Student: The target is a TetR family transcriptional regulator from Pseudidiomarina: MVRRTKADALETRSALLDAAEQLFSEQGVTNTSMMQVAEAANMTRGAIYHHFKNKLDLIDSLMERVRLPVDEMRCQVQANSPNNPLEQITLRSQKFIRHAHDDPHTRALVEILLHKCEYVDDVLPIKTRHLTGRNECITDVQQLFELAIEKQQLPKSVKPHAATVGLFSLIDGLMYNWLLDKDYFDLLSVAEQSIQAYLNGLARKA

The starting antibody Fv, numbered sequentially along each chain, is: VH: QVQLKQSDAELVKPGASVKISCKASGYKSTSLLTHWVKQKPEQGLDWIGYIFANLGKIKYNEKFKDKVTLTADKSSSTASMHLNSLTSEDSAVYFCKRNKNNLYYWGQGTTLTVSS VL: DILMTQSHKFMSTSVGDRVSITCKASQDIDNELAWYQQKPGRSPKVLIYSATIRHTGVPDRFTGSGSGTDFTLTISNVQSEDLTDYFCQQSDSSRLTFGVGTKLELK

This is the structural model for those sequences.
């Protein structure tokens, strides 16, 4: 009985998240109400507010749902290449883009954050929450760039913070443009070439 | 420019059935959420229902549930509305609408005339 | 269903005037309200969404205000092309409902 009640609550929560994901992807965050999400999941206004405080909480929950697989990927790369920070940067970048390309939930979240949130002031808390998470990831990858310099995989002339911000901007730009017109280019092949060219360029001696 | 293109005006007899289609024009679109609205001359707008193909959800206004069937074809990016057992009360302009982000799209409208 | 009420079917104004059109919801819809302009024989054109946000390309003279149940569309410096129909739409529920409209006339 208790086991069944908790499983029912998790199914309800997941259905609300799936509905929110699809509505945000279709009509944007500003044009989607909490009641519309509930209705799309065949639930009441009371039911959605039992699980989620507001639209920011929905977005936070969508981000968390994607974060777990990304964290597992990071741990796997570190375990398989513990003494090769440049390889870790390369593999994490490539695996993230492949996951965003292949996984519907990750693809939808990336589209929501890049294209569906930034037109209206009432999404500012969502932007702030996203920026906080991004900056934590930047700090983590920047430490890998610092280690890569220590191990002489990159020259000392490389500035770790700038290198990291450049890499994140490259990845965001590729996904941003691909999501505008998915038929225009092959995200995986272009990203592989672009990331490799970027890292090779950083590795060149001045 | 991007527009929702609806099928042409229809003149039909009472008791017939009609299909009104709605497709995005001007770029490739996989519209997943389409609302349908009825407007009679000099009257307000009545919401008929919506279809959200990606979630498998269809919702009808109770006034129209026995009159209307909504369908969608993802491969052609086309939403359609079937009206059955037509009477003169069904004579109206019918619109499809959708919100894509902050962009509000309405079809040009399809005029249905049911005449005896 | 959420009933949307516009109290005036017709309003008379002159070019250059300021006019306010009101819309009342039968329940709290927060800011989930849009204002539309519709010319005869044409599709509705959105002016304001989320109660206060002007849609792209809409002139500054159109301003939306209100939240909860009471909403207002204000047209400053009315132009001759503004003399047409205006209605509100709630989207707090996906079961959309519309005001019956207010026709703005020259007098």
């Amino acid at each position: 009985m208790v086991r069944r009640t908790k499983a029912d609550a998790l199914e309800t929560r997941s259905a609300l998240l799936d509905a929110a994901e699809q509505l945000f992807s279709e009509q944007g965050v500003t044009n989607t109400s909490m009641m519309q999400v509930a209705e799309a999941a065949n639930m009441t206004r009371g039911a959605i507010y039992h699980h989620f405080k507001n639209k920011l909480d929905l977005i936070d929950s969508l981000m968390e749902r994607v974060r777990l697989p990304v964290d597992e990927m990071r741990c796997q790369v570190q375990a398989n290449s513990p003494n090769n920070p440049l390889e870790q940067i390369t593999l994490r970048s490539q695996k993230f883009i492949r996951h965003a390309h292949d996984d519907p939930h990750t693809r939808a979240l990336v589209e929501i954050l890049l294209h569906k949130c930034e037109y209206v002031d009432d999404v500012l808390p969502i932007k702030t929450r996203h920026l906080t998470g991004r900056n934590e990831c930047i700090t983590d990858v920047q430490q890998l760039f610092e280690l890569a310099i220590e191990k002489q995989q990159l020259p000392k002339s490389v500035k770790p913070h700038a290198a990291t911000v450049g890499l994140f901007s490259l990845i965001d730009g590729l996904m941003y443009n691909w999501l505008l017109d998915k038929d225009y280019f092959d995200l995986l092949s272009v990203a592989e070439q672009s990331i490799q060219a970027y890292l090779n360029g950083l590795a060149r001696k001045a | 420019q991007v527009q929702l293109k609806q099928s042409d005006a229809e003149l039909v007899k009472p008791g017939a059935s009609v299909k009104i289609s709605c497709k995005a024009s001007g770029y490739k679109s996989t519209s997943l959420l389409t609302h349908w609205v009825k407007q009679k001359p000099e009257q307000g707008l009545d919401w008929i229902g919506y279809i959200f193909a990606n979630l498998g959800k269809i919702k009808y206004n109770e006034k129209f549930k026995d009159k209307v069937t909504l369908t969608a074809d993802k491969s052609s990016s086309t939403a359609s509305m079937h009206l059955n057992s037509l009477t003169s009360e069904d004579s109206a302009v019918y619109f499809c609408k959708r919100n894509k982000n902050n962009l509000y799209y309405w079809g040009q409208g399809t005029t249905l005339t049911v005449s005896s | 269903d959420i009933l949307m009420t516009q109290s005036h079917k017709f309003m008379s104004t002159s070019v250059g005037d300021r006019v306010s059109i009101t819309c009342k919801a039968s329940q709290d819809i927060d800011n989930e309200l849009a204002w539309y302009q519709q010319k005869p024989g044409r599709s509705p054109k959105v002016l304001i969404y989320s109660a206060t946000i002007r849609h792209t390309g809409v002139p500054d003279r159109f301003t939306g205000s209100g939240s909860g149940t009471d909403f207002t569309l204000t047209i400053s410096n009315v132009q001759s092309e503004d003399l047409t129909d205006y209605f509100c739409q709630q989207s707090d529920s996906s079961r959309l409902t519309f005001g019956v409209g207010t026709k703005l006339e020259l007098k």

Tutor: All structures here, and all verdicts on whether binding rises, falls or holds, are computed rather than measured.

Student: What do heavy Leu55 to Gln and light Asp92 to Tyr do?

Tutor: Leu55 packs against target Ala19 and Gln22, while Asp92 salt-bridges target Arg45. The pair ranks worse. Both replacements hydrogen-bond, to Gln22 and Arg45 respectively, but that may not repay the lost Ala19 packing and charge pairing.

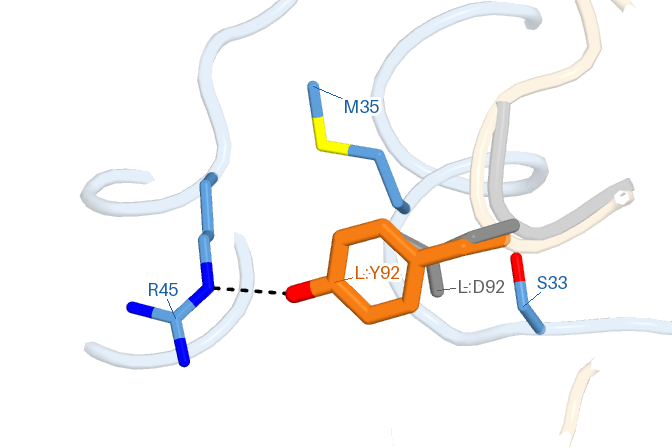
Light Asp92 to Tyr near target Ser33, Met35 and Arg45, with the old side chain gray, the new orange and the target blue. These views use one predicted model apiece and draw its polar contacts as dashes; the text counts only contacts that most of the models share.

Student: And heavy Lys28 to His with heavy Asn101 to Leu?

Tutor: Lys28 has no stable contact; Asn101, in CDR-H3, hydrogen-bonds to target Glu26, Asn31 and Lys116. A far weaker binder is expected, with no reliable placement on the target. Leucine's inability to make side-chain hydrogen bonds is a plausible cause.

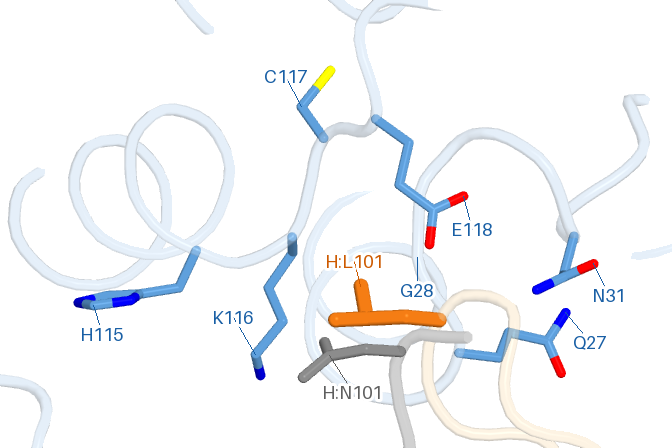
Heavy Asn101 to Leu near target Asn31 and Lys116.

Student: What about heavy Leu33 to Asp and light Tyr49 to Arg?

Tutor: Leu33 rests against target Glu26, and framework Tyr49 against target Thr30. This ranks far worse, and its binding mode is uncertain. Aspartate might repel Glu26, or the aromatic ring might be missed.

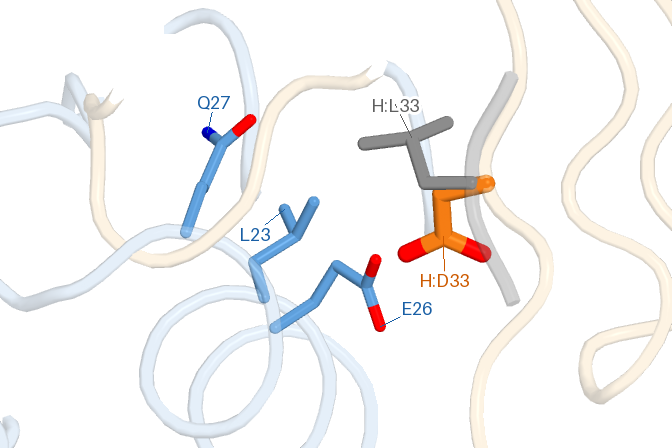
Heavy Leu33 to Asp, overlaid on the baseline pose, near target Glu26.

Student: Suppose heavy Leu33 goes to Ile and light Ile53 to Lys?

Tutor: Leu33 meets target Glu26, while Ile53 grazes target Val120. The ranking is about level, so the baseline stays. Ile33 packs against target Glu26 and Gln27, and Lys53 salt-bridges target Glu118. The contacts don't explain why nothing is gained.

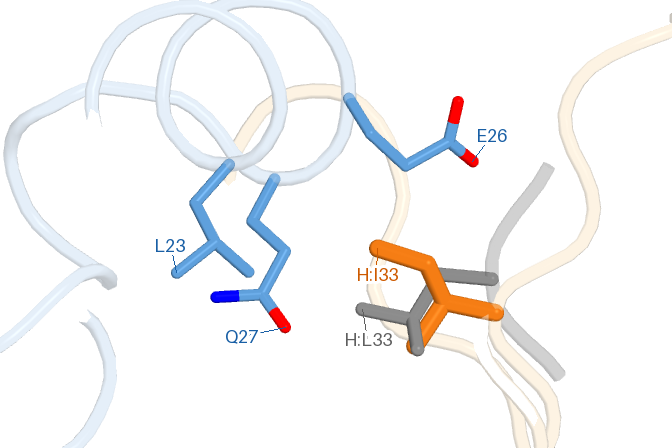
Heavy Leu33 to Ile near target Leu23, Glu26 and Gln27.

Student: How about light Tyr49 to Asn with light Ser94 to Arg?

Tutor: Tyr49 leans on target Thr30, and Ser94's backbone hydrogen-bonds to target Glu39. The variant ranks far worse and cannot be placed confidently. Losing the ring or crowding CDR-L3 with arginine could be responsible.

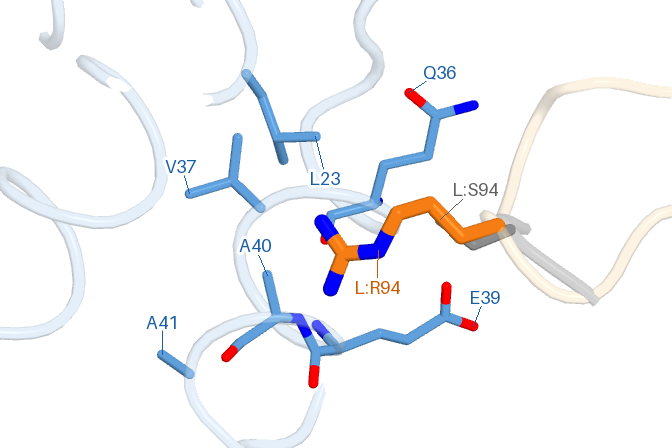
Light Ser94 to Arg, overlaid on the baseline pose, near target Gln36 and Glu39.

Student: And heavy Asn54 to Gly with light Tyr49 to Asp?

Tutor: Asn54 hydrogen-bonds to target Gln22, and Tyr49 covers target Thr30. Expect a far weaker binder, with no dependable pose. Every Tyr49 replacement has fared this way, suggesting the ring matters, though each comes with another mutation.

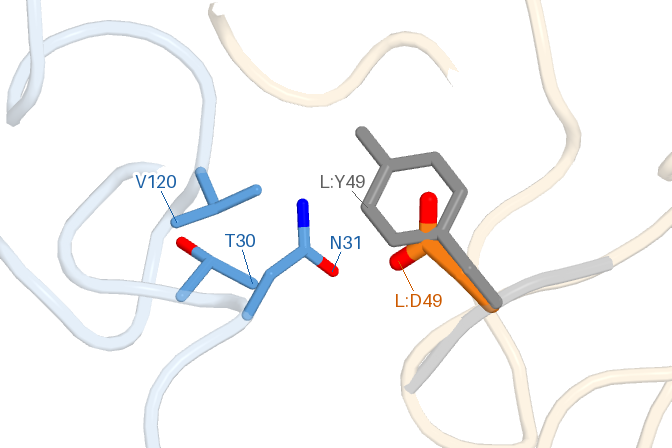
Light Tyr49 to Asp, overlaid on the baseline pose, near target Thr30 and Asn31.

Student: What follows from heavy Lys28 to Arg and light Ser50 to Asp?

Tutor: Lys28 has no lasting partner, and Ser50 skims target Thr30. Together the mutations rank worse. Arg28 brushes target Leu180 and Asp50 packs against Thr30, while heavy Tyr104 loses its packing with target Asn31. Perhaps aspartate unsettles that neighborhood.

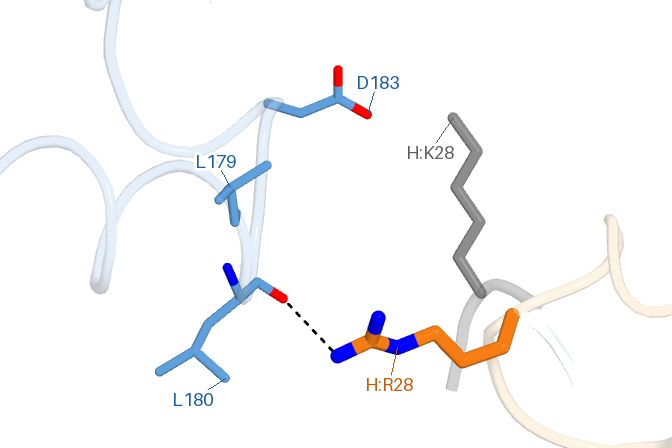
Heavy Lys28 to Arg near target Leu179, Leu180 and Asp183.

Student: What about heavy Asn54 to Ala and light Ile53 to Arg?

Tutor: Asn54 hydrogen-bonds to target Gln22; Ile53 only brushes target Val120. This ranks better and becomes the baseline. Ala54 packs against Gln22, while Arg53 hydrogen-bonds to target Thr30 and salt-bridges target Glu118 and Asp121. Arginine's broad charged group may suit this acidic loop better than lysine did, although Ala54 could contribute too.

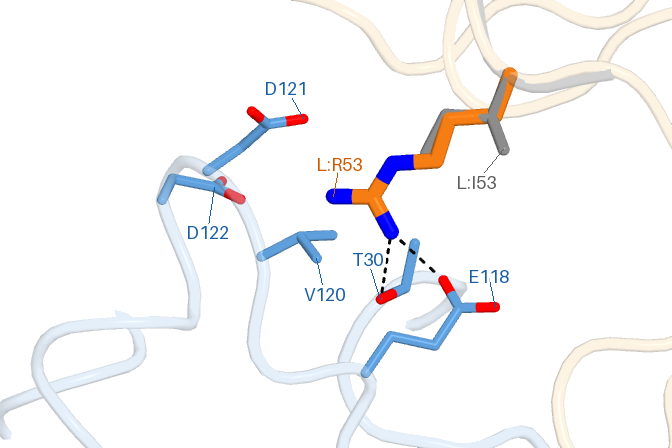
Light Ile53 to Arg near target Thr30, Glu118 and Asp121.

Student: And light Ser50 to His with light Ser94 to Tyr?

Tutor: Ser50 lightly touches target Thr30 and Asn31; Ser94 hydrogen-bonds to target Glu39 through backbone and side chain. The expected result is a weaker binder. His50 hydrogen-bonds to Thr30's backbone, but Tyr94 trades its side-chain bond for packing. Both sites may prefer small residues.

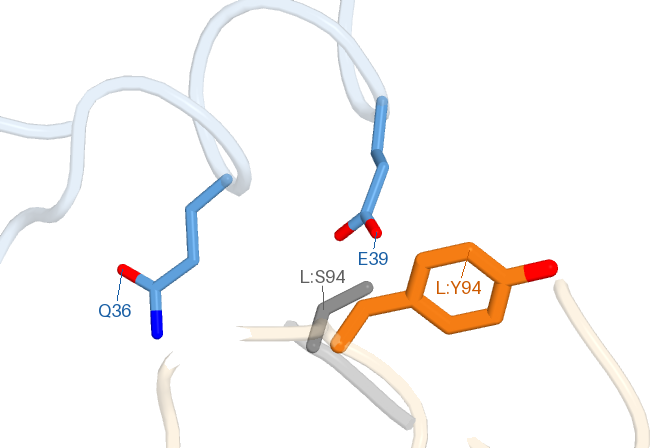
Light Ser94 to Tyr near target Gln36 and Glu39.

Student: How do heavy Tyr50 to Arg and heavy Leu55 to Asn fare?

Tutor: Tyr50 grazes target Ala40, and Leu55 lies against target Ala19 and Gln22. They rank worse. Arg50 still just grazes Ala40, Asn55 swaps packing for a hydrogen bond to Gln22, and heavy Ser29 and Asn101 lose bonds to target Glu26. As with glutamine, a polar residue seems a poor substitute for Leu55.

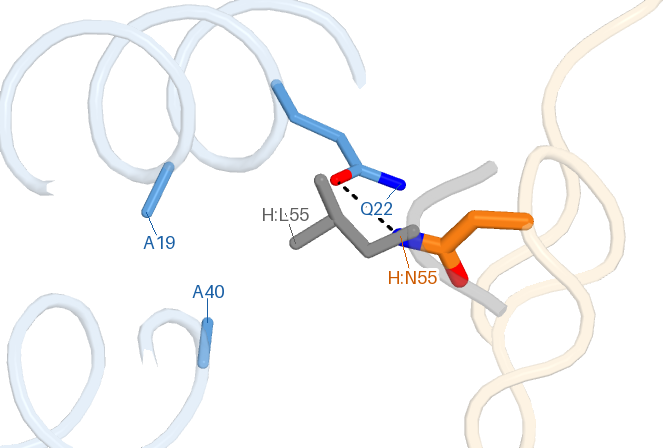
Heavy Leu55 to Asn near target Ala19, Gln22 and Ala40.

Student: What of heavy Phe52 to Ile with light Asp92 to Tyr?

Tutor: Phe52 packs against target Gln22 and Leu23, and Asp92 pairs with target Arg45. The baseline ranks better than this variant. Ile52 scarcely reaches target Leu23 and Ala40, and Tyr92 again replaces the salt bridge with a hydrogen bond. Either loss could matter.

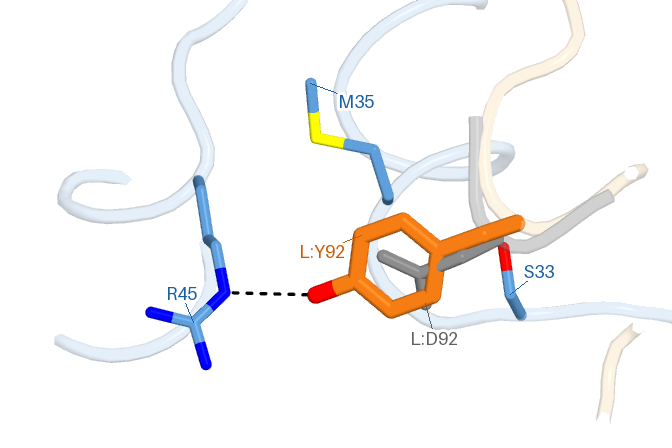
Light Asp92 to Tyr near target Ser33, Met35 and Arg45.

Student: And light Asp30 to Glu with light Glu32 to His?

Tutor: In CDR-L1, Asp30 has no steady partner and Glu32 sits against target Ser33. A stronger binder is expected, and it becomes the baseline. Glu30 just reaches target Arg45 and Tyr49, while His32 keeps the Ser33 packing. Such modest contact changes leave the gain unexplained.

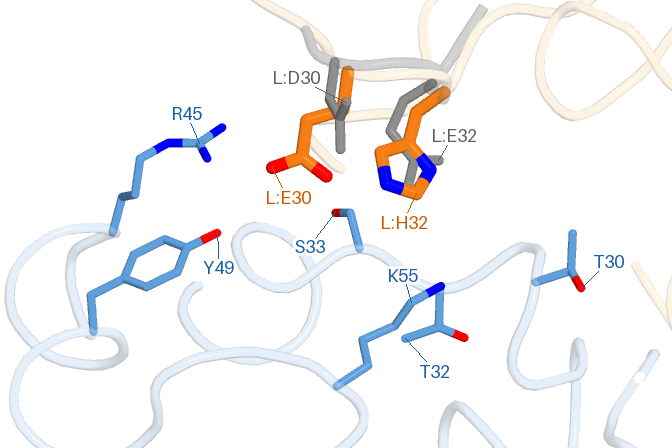
Light Asp30 to Glu and Glu32 to His near target Ser33, Arg45 and Tyr49.

Student: What about heavy Ser29 to Tyr and heavy Lys100 to His?

Tutor: Ser29 hydrogen-bonds to target Glu26; Lys100 salt-bridges it but lies near the like charge of target Lys116. The ranking hardly moves, so neither is kept. Tyr29 loses contact, and His100 bonds to Glu26's backbone. Reduced repulsion may offset the lost interactions.

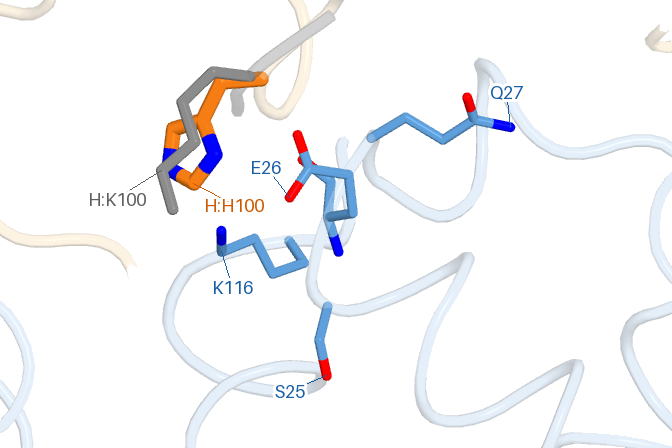
Heavy Lys100 to His near target Glu26 and Lys116.

Student: And heavy Lys100 to Ile with light Leu96 to Tyr?

Tutor: Lys100 sits between attraction to target Glu26 and repulsion from target Lys116; Leu96 has no consistent contact. This ranks better and is kept. Ile100 brushes target Glu26 and Gln27, Tyr96 also grazes Gln27, and heavy Leu33 packs against it. Removing the repulsion, here with Ser29 intact, may help, but neither mutation is tested alone.

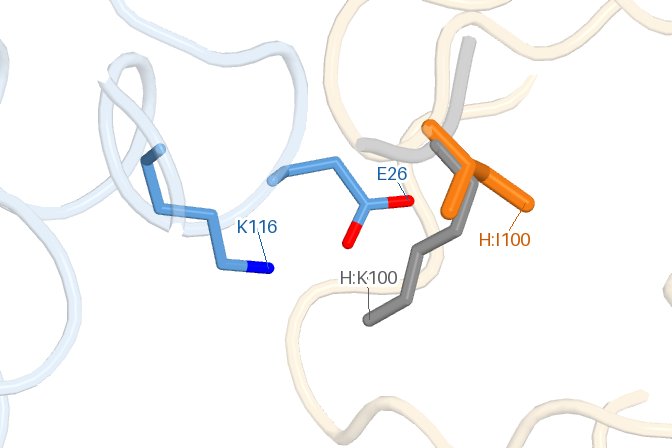
Heavy Lys100 to Ile near target Glu26 and Lys116.

Student: Which design is best overall?

Tutor: That one, which ranks far better than the start and has a confidently predicted interface. It carries heavy Ala54 and Ile100, plus light Glu30, His32, Arg53 and Tyr96: VH: QVQLKQSDAELVKPGASVKISCKASGYKSTSLLTHWVKQKPEQGLDWIGYIFAALGKIKYNEKFKDKVTLTADKSSSTASMHLNSLTSEDSAVYFCKRNINNLYYWGQGTTLTVSS VL: DILMTQSHKFMSTSVGDRVSITCKASQDIENHLAWYQQKPGRSPKVLIYSATRRHTGVPDRFTGSGSGTDFTLTISNVQSEDLTDYFCQQSDSSRYTFGVGTKLELK

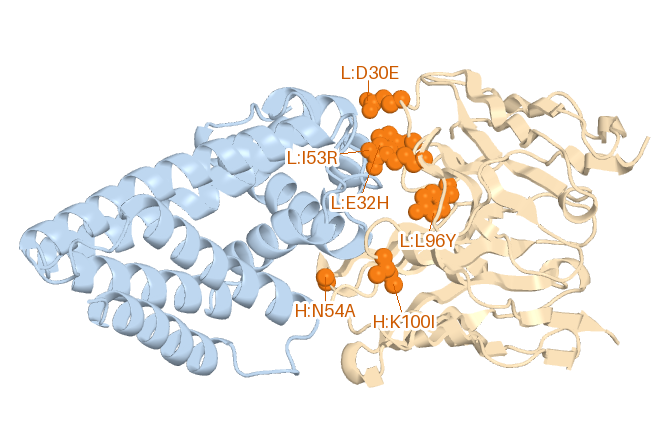
The final complex, with the target pale blue, the binder pale orange and changed side chains as orange spheres.

Student: So what does this target want?

Tutor: The predictions favor aromatic heavy Phe52 and nonpolar Leu55 against the target helix bearing Ala19, Gln22 and Leu23. Target Glu26 is met by heavy Ser29, Ser31 and Arg98, with leucine or isoleucine at heavy 33. Heavy Asn101 and Asn102 supply hydrogen bonds to target Lys116 and nearby backbone, alongside an uncharged residue at heavy 100.

In the light chain, they favor aromatic Tyr49 against target Thr30, Arg53 facing target Glu118, Asp121 and Asp122, acidic Asp92 opposite target Arg45, and small Ser93 and Ser94 bonding to target Glu39.

They discourage replacing light Tyr49 or heavy Asn101, making heavy 33 acidic or heavy 55 polar, and enlarging light Ser50 or Ser94. Since the mutations all come in pairs, each single-position preference remains an inference.